The surface this nanobody covers on its target, a DUF6176 family protein from Streptococcus suis, is built from strands, helices and the loops between them. It is rich in acidic side chains, with aromatic and methionine residues among them. Both the structures and the binding outcomes described here come from computer prediction, with no laboratory measurement behind them.

Target sequence: MKLNVELSRFRVKEGKTVQVDEWMAFLNEHMEDTLLTLEGEKMYVETIFREVLDGREYLYWYSIQAEGGNEVEDSESYIDKKHLEYWEECIDPSYGMVDLEPQVIMIPKPIYETMEELDRQYDETFKK

Starting nanobody: QVQLQESGGGLVQAGGSLRLSCAASGRTSSIKTTGWFRQAPGKEREFVAAIRLDNGKTKYVDSVKGRFTISRDNSKNTVYLEMNSLKPEDTAVYYCGAGLSSYNRHPSGPLASYWGQGTQVTVSS

The predicted pose of the binder on its target:
């Protein structure tokens, strides 16, 4: 299994704080459907953090994901379509992204073995 | 850590073709996606095309579909943009951008972490 543990920083467009509030509320309010989208993507953990630093607003995406899953742009899910709409509206493309480098990755063995089992079973679950 | 060098820009008449190259050096094994972006005078930088280096999957902005082709040669750490049927509105500085993130829940093509210096493409009528 190839496991990717990533943290990336993005900048919110000026004046879009309310829209980011709506985006986060949307994901929280539709959690069951949101979680279903993660299975097809081999996304085992996804957490979004938010910070205001020196008058600028940032979003951080932390993820633990295996390779070979579906991509959000190919999804027919209404959750994923709204997510991409909010992304286009809220995220400043001129800032780009800042990829933070993992220094230590700590995953207890029982948790890691569960991720390995999910990865082994993916083709049988999603490719029938 | 990652350095990108563009080449192949220049002046061409409308209807002509150019091939841009983006050579990567440094920690090239960390690059997941390489793409092309362009910036016309007085405009914001815009996404043109991207390719995932692990599987070759491509993405294009609608205005270049059918005219531009992005490709890779992983053995040379180089990505190419073949531009055909060029129009004056394609005139811009073209930048190579590289992304290190494999996270698949953001639009993978429009974002980059590392940038080249840019190469000028001018299409005359």
């Amino acid at each position: 299994m190839k496991l990717n543990v990533e943290l990336s920083r993005f900048r919110v467009k000026e004046g879009k704080t309310v829209q980011v509030d709506e985006w986060m509320a949307f994901l929280n309010e539709h959690m069951e459907d949101t979680l279903l989208t993660l299975e097809g993507e081999k996304m085992y953990v996804e957490t979004i953090f938010r910070e205001v630093l020196d008058g600028r607003e940032y979003l951080y995406w932390y993820s633990i994901q295996a390779e070979g899953g579906n991509e959000v742009e190919d999804s027919e899910s209404y959750i994923d379509k709204k997510h991409l709409e909010y992304w286009e509206e809220c995220i400043d493309p001129s800032y780009g992204m800042v990829d933070l480098e993992p220094q230590v990755i700590m995953i207890p063995k029982p948790i890691y073995e569960t991720m390995e089992e999910l990865d082994r079973q993916y083709d049988e679950t999603f490719k029938k | 850590q990652v350095q990108l060098q563009e080449s192949g820009g220049g002046l061409v008449q409308a209807g002509g073709s150019l091939r841009l190259s983006c050579a990567a050096s440094g920690r090239t094994s960390s690059i997941k996606t390489t793409g092309w972006f362009r910036q016309a005078p007085g405009k914001e930088r815009e996404f043109v095309a991207a390719i995932r280096l692990d599987n070759g999957k491509t993405k294009y902005v609608d205005s270049v579909k059918g005219r531009f082709t992005i490709s890779r040669d992983n053995s040379k750490n180089t990505v190419y943009l073949e531009m055909n049927s060029l129009k004056p509105e394609d005139t811009a500085v073209y930048y190579c951008g590289a992304g290190l993130s494999s996270y698949n829940r953001h639009p993978s093509g429009p974002l980059a972490s590392y940038w080249g210096q840019g190469t000028q493409v001018t299409v005359s009528s």

Numbering is sequential along each chain, not by an antibody scheme. The nanobody binds mainly through its CDR3 loop, helped by CDR2. Each candidate swaps binder residues in the working design, the best so far, and is compared with it.

## Candidate 1: Arg27, Ser101, Ser113

Leucine goes in place of Arg27 in CDR1, removing a salt bridge to target Glu101. In CDR3, asparagine replaces Ser101 and alanine replaces Ser113, which hydrogen-bond to target Glu6 and Asp99 respectively. The set is predicted to be deleterious. No reliable pose emerges, perhaps because several polar links are disturbed at once.

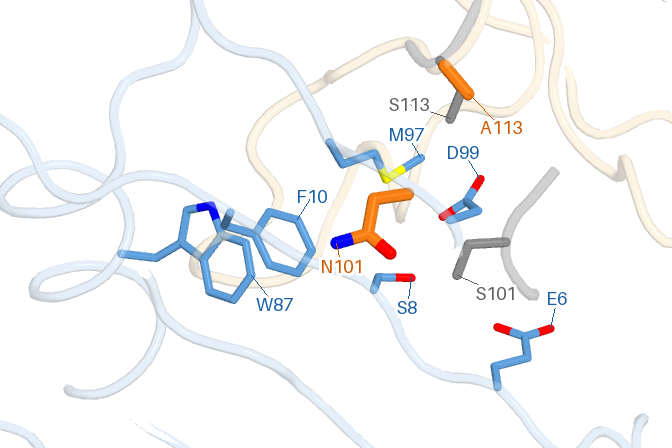
Asn101 and Ala113 overlaid on the earlier pose near target Glu6 and Asp99, with old side chains gray, new ones orange and target residues blue. Throughout, dashed lines are the polar contacts of just the one model drawn; only those that persist from model to model count as bonds in the text.

## Candidate 2: Arg52, Tyr103, His106

Glutamine replaces Arg52, the CDR2 partner of target Glu71. Arginine replaces Tyr103, which nestles among target Met43, Glu46, Trp61 and Ser63, and isoleucine replaces His106, which leans on target Trp87. The predicted effect is deleterious. With the binder's placement uncertain, no single swap can be blamed.

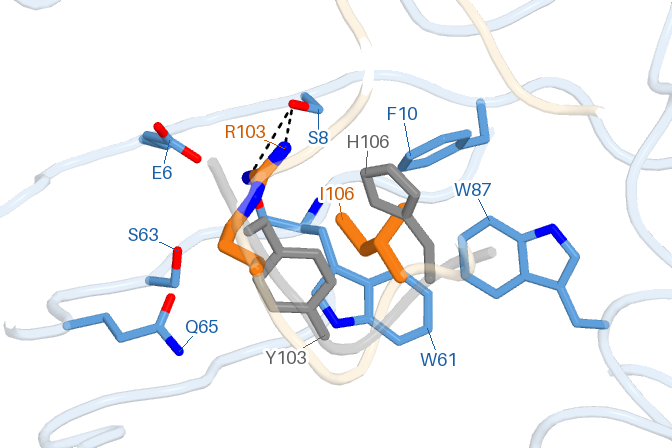
Arg103 and Ile106 with target Trp61, Ser63 and Trp87.

## Candidate 3: Ser108

Phenylalanine goes in place of Ser108, a CDR3 residue that only grazes target Glu73. This is predicted to be beneficial, and Phe108 joins the working design. Its backbone now hydrogen-bonds to Glu73. The ring makes no clear contact, so it may help by shaping the loop.

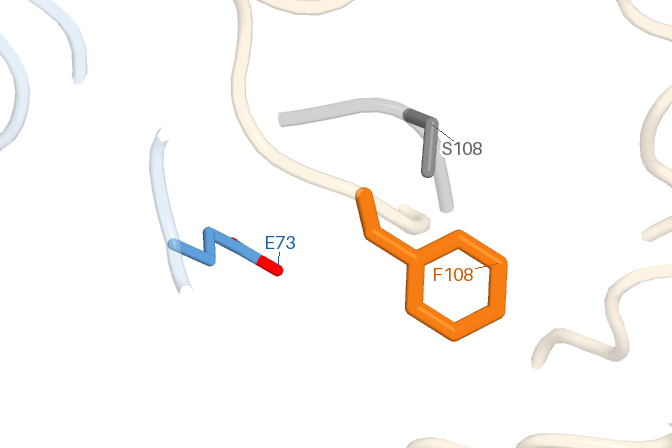
Phe108 in place of serine, beside target Glu73.

## Candidate 4: Ser102, Pro107

Asparagine replaces Ser102, which touches target Asn4 and bonds through its backbone to Glu6. Glycine replaces Pro107, which rests on target Leu84 and Trp87. Together they are predicted to be deleterious. Asn102 finds no lasting partner and Gly107 only skims the surface. Losing proline probably costs both nonpolar contact and loop stiffness.

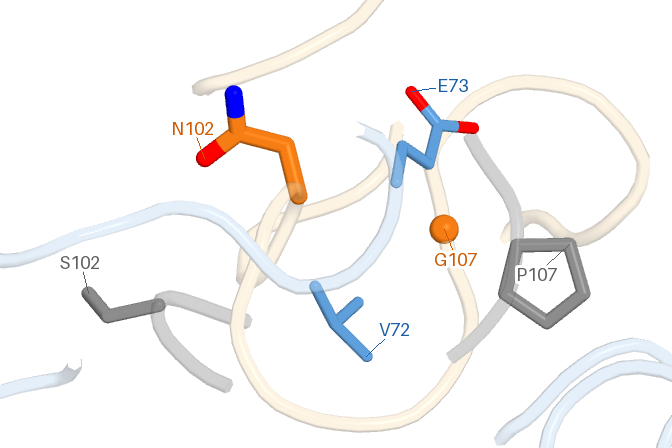
The Asn102 and Gly107 swaps near target Val72 and Glu73, with the old binder overlaid on the new pose.

## Candidate 5: Ser101, Pro107

Glycine takes the place of Ser101, the hydrogen-bond partner of target Glu6, and histidine that of Pro107, on target Leu84 and Trp87. The prediction is deleterious. Gly101's backbone bonds to target Asp99, while His107 bonds to Glu73 and keeps Leu84 but leaves Trp87. The new bonds apparently do not repay what is lost.

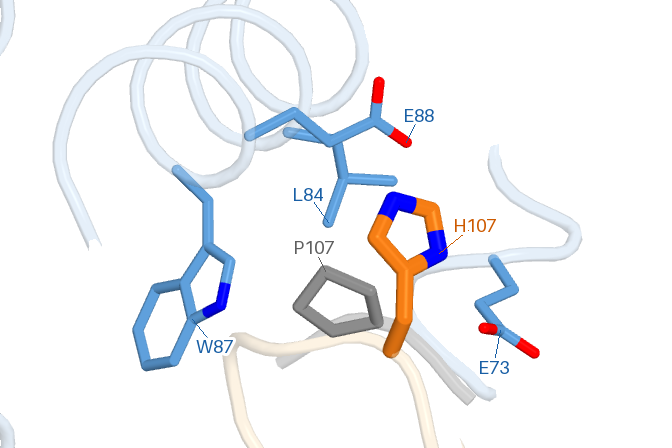
His107 in place of proline, with target Glu73, Leu84 and Trp87.

## Candidate 6: Ser113

Threonine goes in place of Ser113, which hydrogen-bonds to target Asp99. The swap is predicted to be neutral, so serine stays. Thr113 lies against Asp99 and bonds to its backbone, suggesting that either small hydroxyl side chain serves. Binder Tyr103 loses its links to target Glu6, Met43 and Glu46 at no evident net cost.

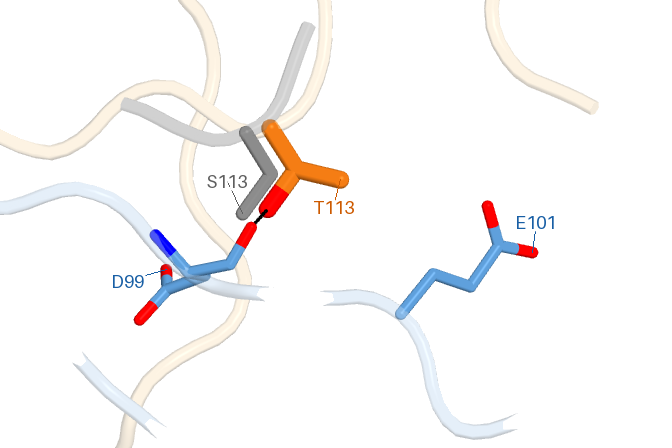
Thr113 by target Asp99 and Glu101, with the old binder overlaid on the new pose.

## Candidate 7: Phe108

Tryptophan replaces Phe108, whose backbone bonds to target Glu73. The change comes out as neutral in the prediction, and phenylalanine remains. Trp108 keeps the same bond, consistent with a position where extra ring area has little to grip.

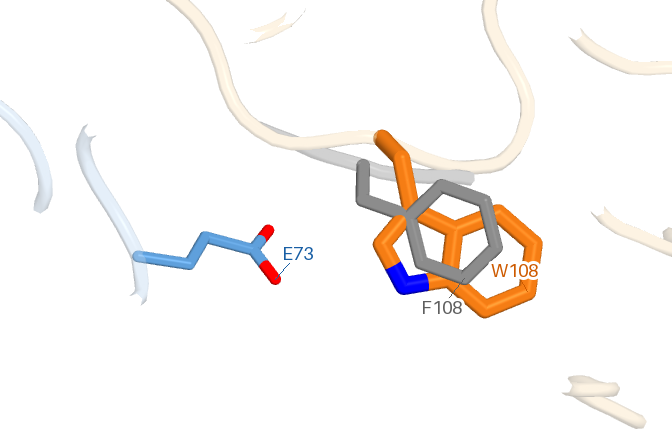
Trp108 in place of phenylalanine, beside target Glu73.

## Candidate 8: Arg105, Ser113

Leucine goes in place of Arg105, which forms salt bridges with target Glu41, Glu46 and Asp80. Tyrosine replaces Ser113, the partner of target Asp99. The pair is predicted to be strongly deleterious, and no dependable pose is found. Leucine cannot balance that acidic cluster, a likely cause, though the bulky tyrosine may contribute.

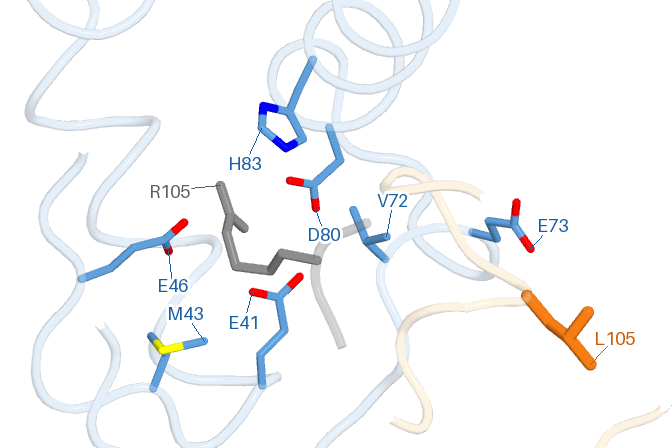
Leu105 overlaid on the earlier pose among target Glu41, Glu46 and Asp80.

## Candidate 9: Asn104, Pro110

Phenylalanine replaces Asn104, which hydrogen-bonds to target Gln65 and the backbones of Glu41 and Asn70. Glycine replaces Pro110, which brushes target Pro93. This combination is predicted to be deleterious. Phe104 lies against target Gln65 and Glu71 and retains a backbone bond to Val72, but its ring cannot supply the side-chain bonds this site seems to prefer. Gly110 remains marginal.

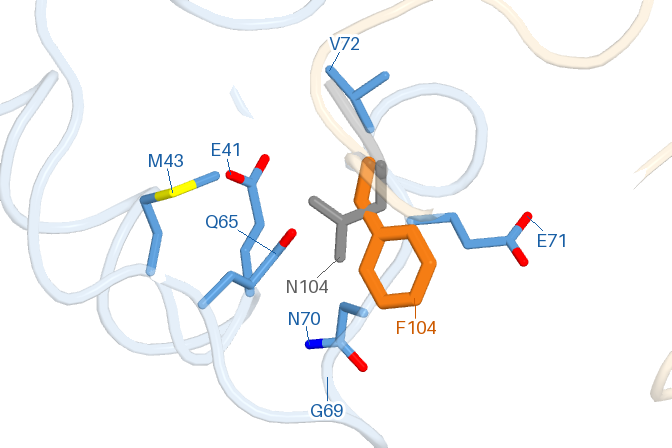
Phe104 in place of asparagine, with target Glu41, Gln65, Asn70 and Glu71.

## Candidate 10: Tyr103, Pro110, Ala112

Asparagine goes in place of Tyr103, which bonds to target Glu6, Glu46 and Trp61. Phenylalanine replaces Pro110, at the fringe of target Pro93, and threonine replaces Ala112, whose backbone pairs with that of target Met97. The predicted result is strongly beneficial, and all three swaps enter the working design.

Asn103 bonds only to target Ser63, and Thr112 keeps the backbone pairing. Phe110 spreads across target Trp87, Glu88, Ile91 and Pro93. Covering this largely nonpolar patch is a plausible source of the gain, although no swap is tested alone.

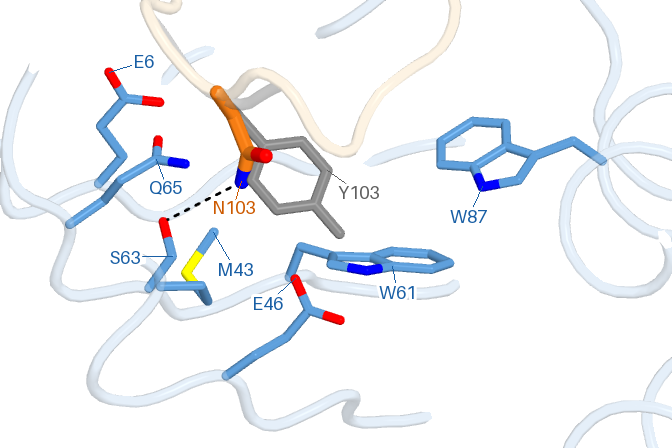
Asn103 in place of tyrosine, with target Glu46, Trp61 and Ser63.

## Candidate 11: Ser101, Leu111

Isoleucine replaces Ser101, which bonds to target Glu6 and touches Met97. Histidine replaces Leu111, also on Met97. The swaps are predicted to be severely deleterious. Ile101 presses on target Glu6 and Asp99 without a hydrogen bond, and His111 meets Phe10 and Met97. The likely trouble is a double mismatch: a greasy group against acids and a polar ring against a greasy patch.

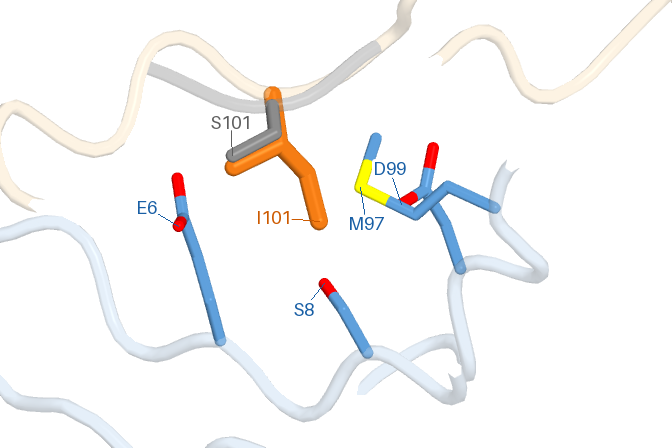
Ile101 in place of serine, with target Glu6, Met97 and Asp99.

## Candidate 12: Arg52, Asn103

Lysine goes in place of Arg52, which lies along target Glu71 in a salt bridge, and arginine in place of Asn103, bonded to target Ser63. A strongly deleterious effect is predicted. Lys52 keeps the bridge but not the packing. Arg103 keeps Ser63, forms a salt bridge with target Glu6 and reaches Trp61, while binder Ser102 loses its bond to Glu6. These contacts do not readily explain so large a drop.

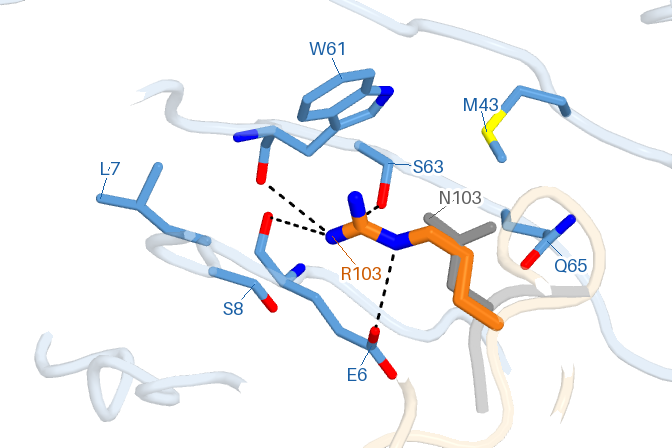
Arg103 in place of asparagine, with target Glu6, Trp61 and Ser63.

## Candidate 13: Lys59, Arg105

Histidine replaces Lys59, a CDR2 residue resting on target Glu73, and serine replaces Arg105 in the target's acidic cluster. This candidate is predicted to be deleterious. His59 preserves the contact, but Ser105 manages only a hydrogen bond to target Glu41. As with leucine here, the missing positive charge is the probable cost.

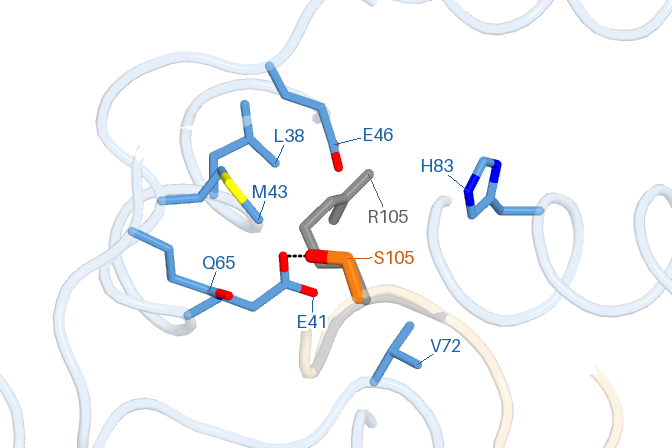
Ser105 in place of arginine, with target Glu41, Met43 and Glu46.

## Candidate 14: Asn104, His106

Threonine goes in place of Asn104, which bonds to target Glu41, Gln65, Asn70 and Val72. Isoleucine replaces His106, set against target Phe10, Trp61 and Trp87. The pair is predicted to be beneficial, and both swaps carry forward.

Thr104 keeps those bonds except the one to Glu41, and adds a backbone bond to Gln65. Ile106 fits against target Phe10, Trp87 and Met97, nonpolar neighbors that plausibly suit it. Its presence in candidate 2 shows how a group's outcome can say little about one member.

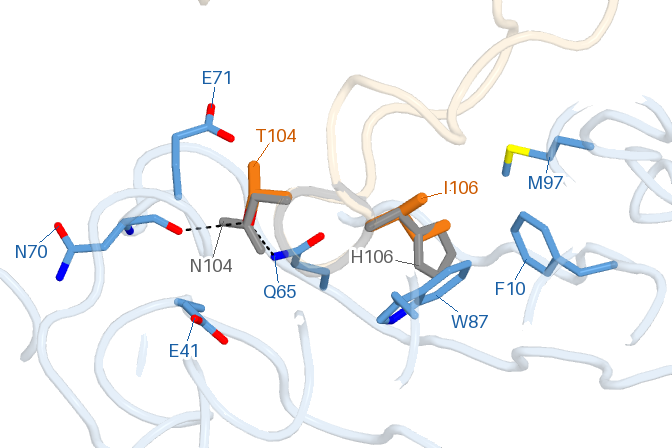
Thr104 and Ile106 with target Gln65, Asn70, Phe10, Trp87 and Met97.

## Candidate 15: Arg52, Ile106, Pro107

Lysine replaces Arg52, the partner of target Glu71. Arginine replaces Ile106, on target Phe10, Trp87 and Met97, and leucine replaces Pro107, on Glu73, Leu84 and Trp87. The outcome is predicted to be strongly deleterious. Lys52 holds its contacts and Leu107 adds target Glu88. Arg106 bonds to target Ser8 but carries a charge in among Phe10, Trp61 and Trp87, which may be costly, as may losing proline's rigidity.

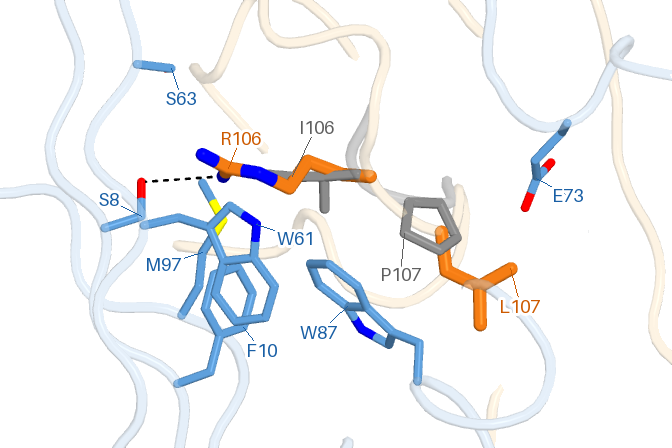
Arg106 and Leu107 with target Ser8, Phe10, Glu73 and Trp87.

## Candidate 16: Asn103, Thr104, Pro107

Glycine goes in place of Asn103, bonded to target Ser63. Asparagine returns in place of Thr104, bonded to target Gln65 and Asn70, and alanine replaces Pro107, on target Leu84 and Trp87. The set is predicted to be heavily deleterious, leaving the pose unresolved. Asn104 is tolerated in earlier designs, so a loop loosened by gaining glycine and losing proline is the likelier explanation.

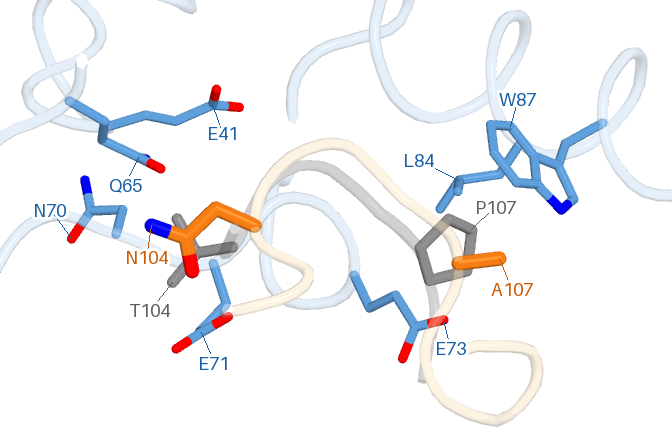
Asn104 and Ala107 with target Gln65, Asn70, Leu84 and Trp87.

## What the target wants

The best design is candidate 14, predicted to bind far better than the start, with a confidently modelled interface. Its new residues are Asn103, Thr104, Ile106, Phe108, Phe110 and Thr112.

Final nanobody: QVQLQESGGGLVQAGGSLRLSCAASGRTSSIKTTGWFRQAPGKEREFVAAIRLDNGKTKYVDSVKGRFTISRDNSKNTVYLEMNSLKPEDTAVYYCGAGLSSNTRIPFGFLTSYWGQGTQVTVSS

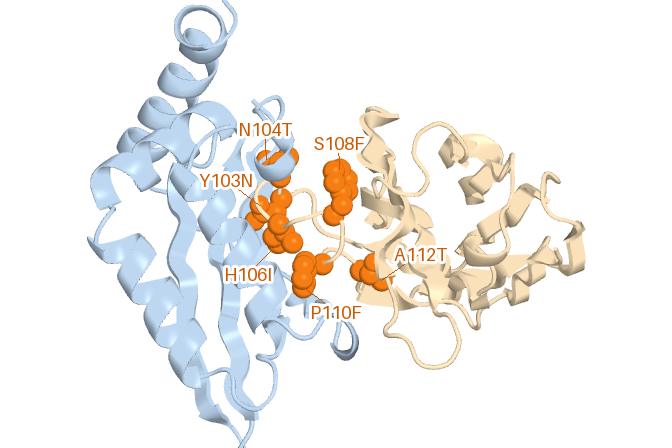
The final complex, with the target pale blue, the binder pale orange and side chains that differ from the start as orange spheres.

The predictions favor arginine at binder position 105, facing target Glu41, Glu46 and Asp80, with CDR2 Arg52 and Lys57 meeting target Glu71 and Asp74. They favor small polar side chains at binder positions 101 to 104, along target Glu6, Ser63 and Gln65, and serine or threonine at 113, beside target Asp99. Nonpolar binder residues Ile106, Pro107, Phe110 and Leu111 cover the surface around target Trp87 and Met97, and either phenylalanine or tryptophan serves at binder position 108.

The predictions disfavor candidates that remove the binder's Arg105, Pro107 or Ser101, or add arginine at its positions 103 or 106, though these swaps always come with others. Acidic as this target is, positive charge appears useful only in particular places, and the nonpolar patch is better met with nonpolar side chains.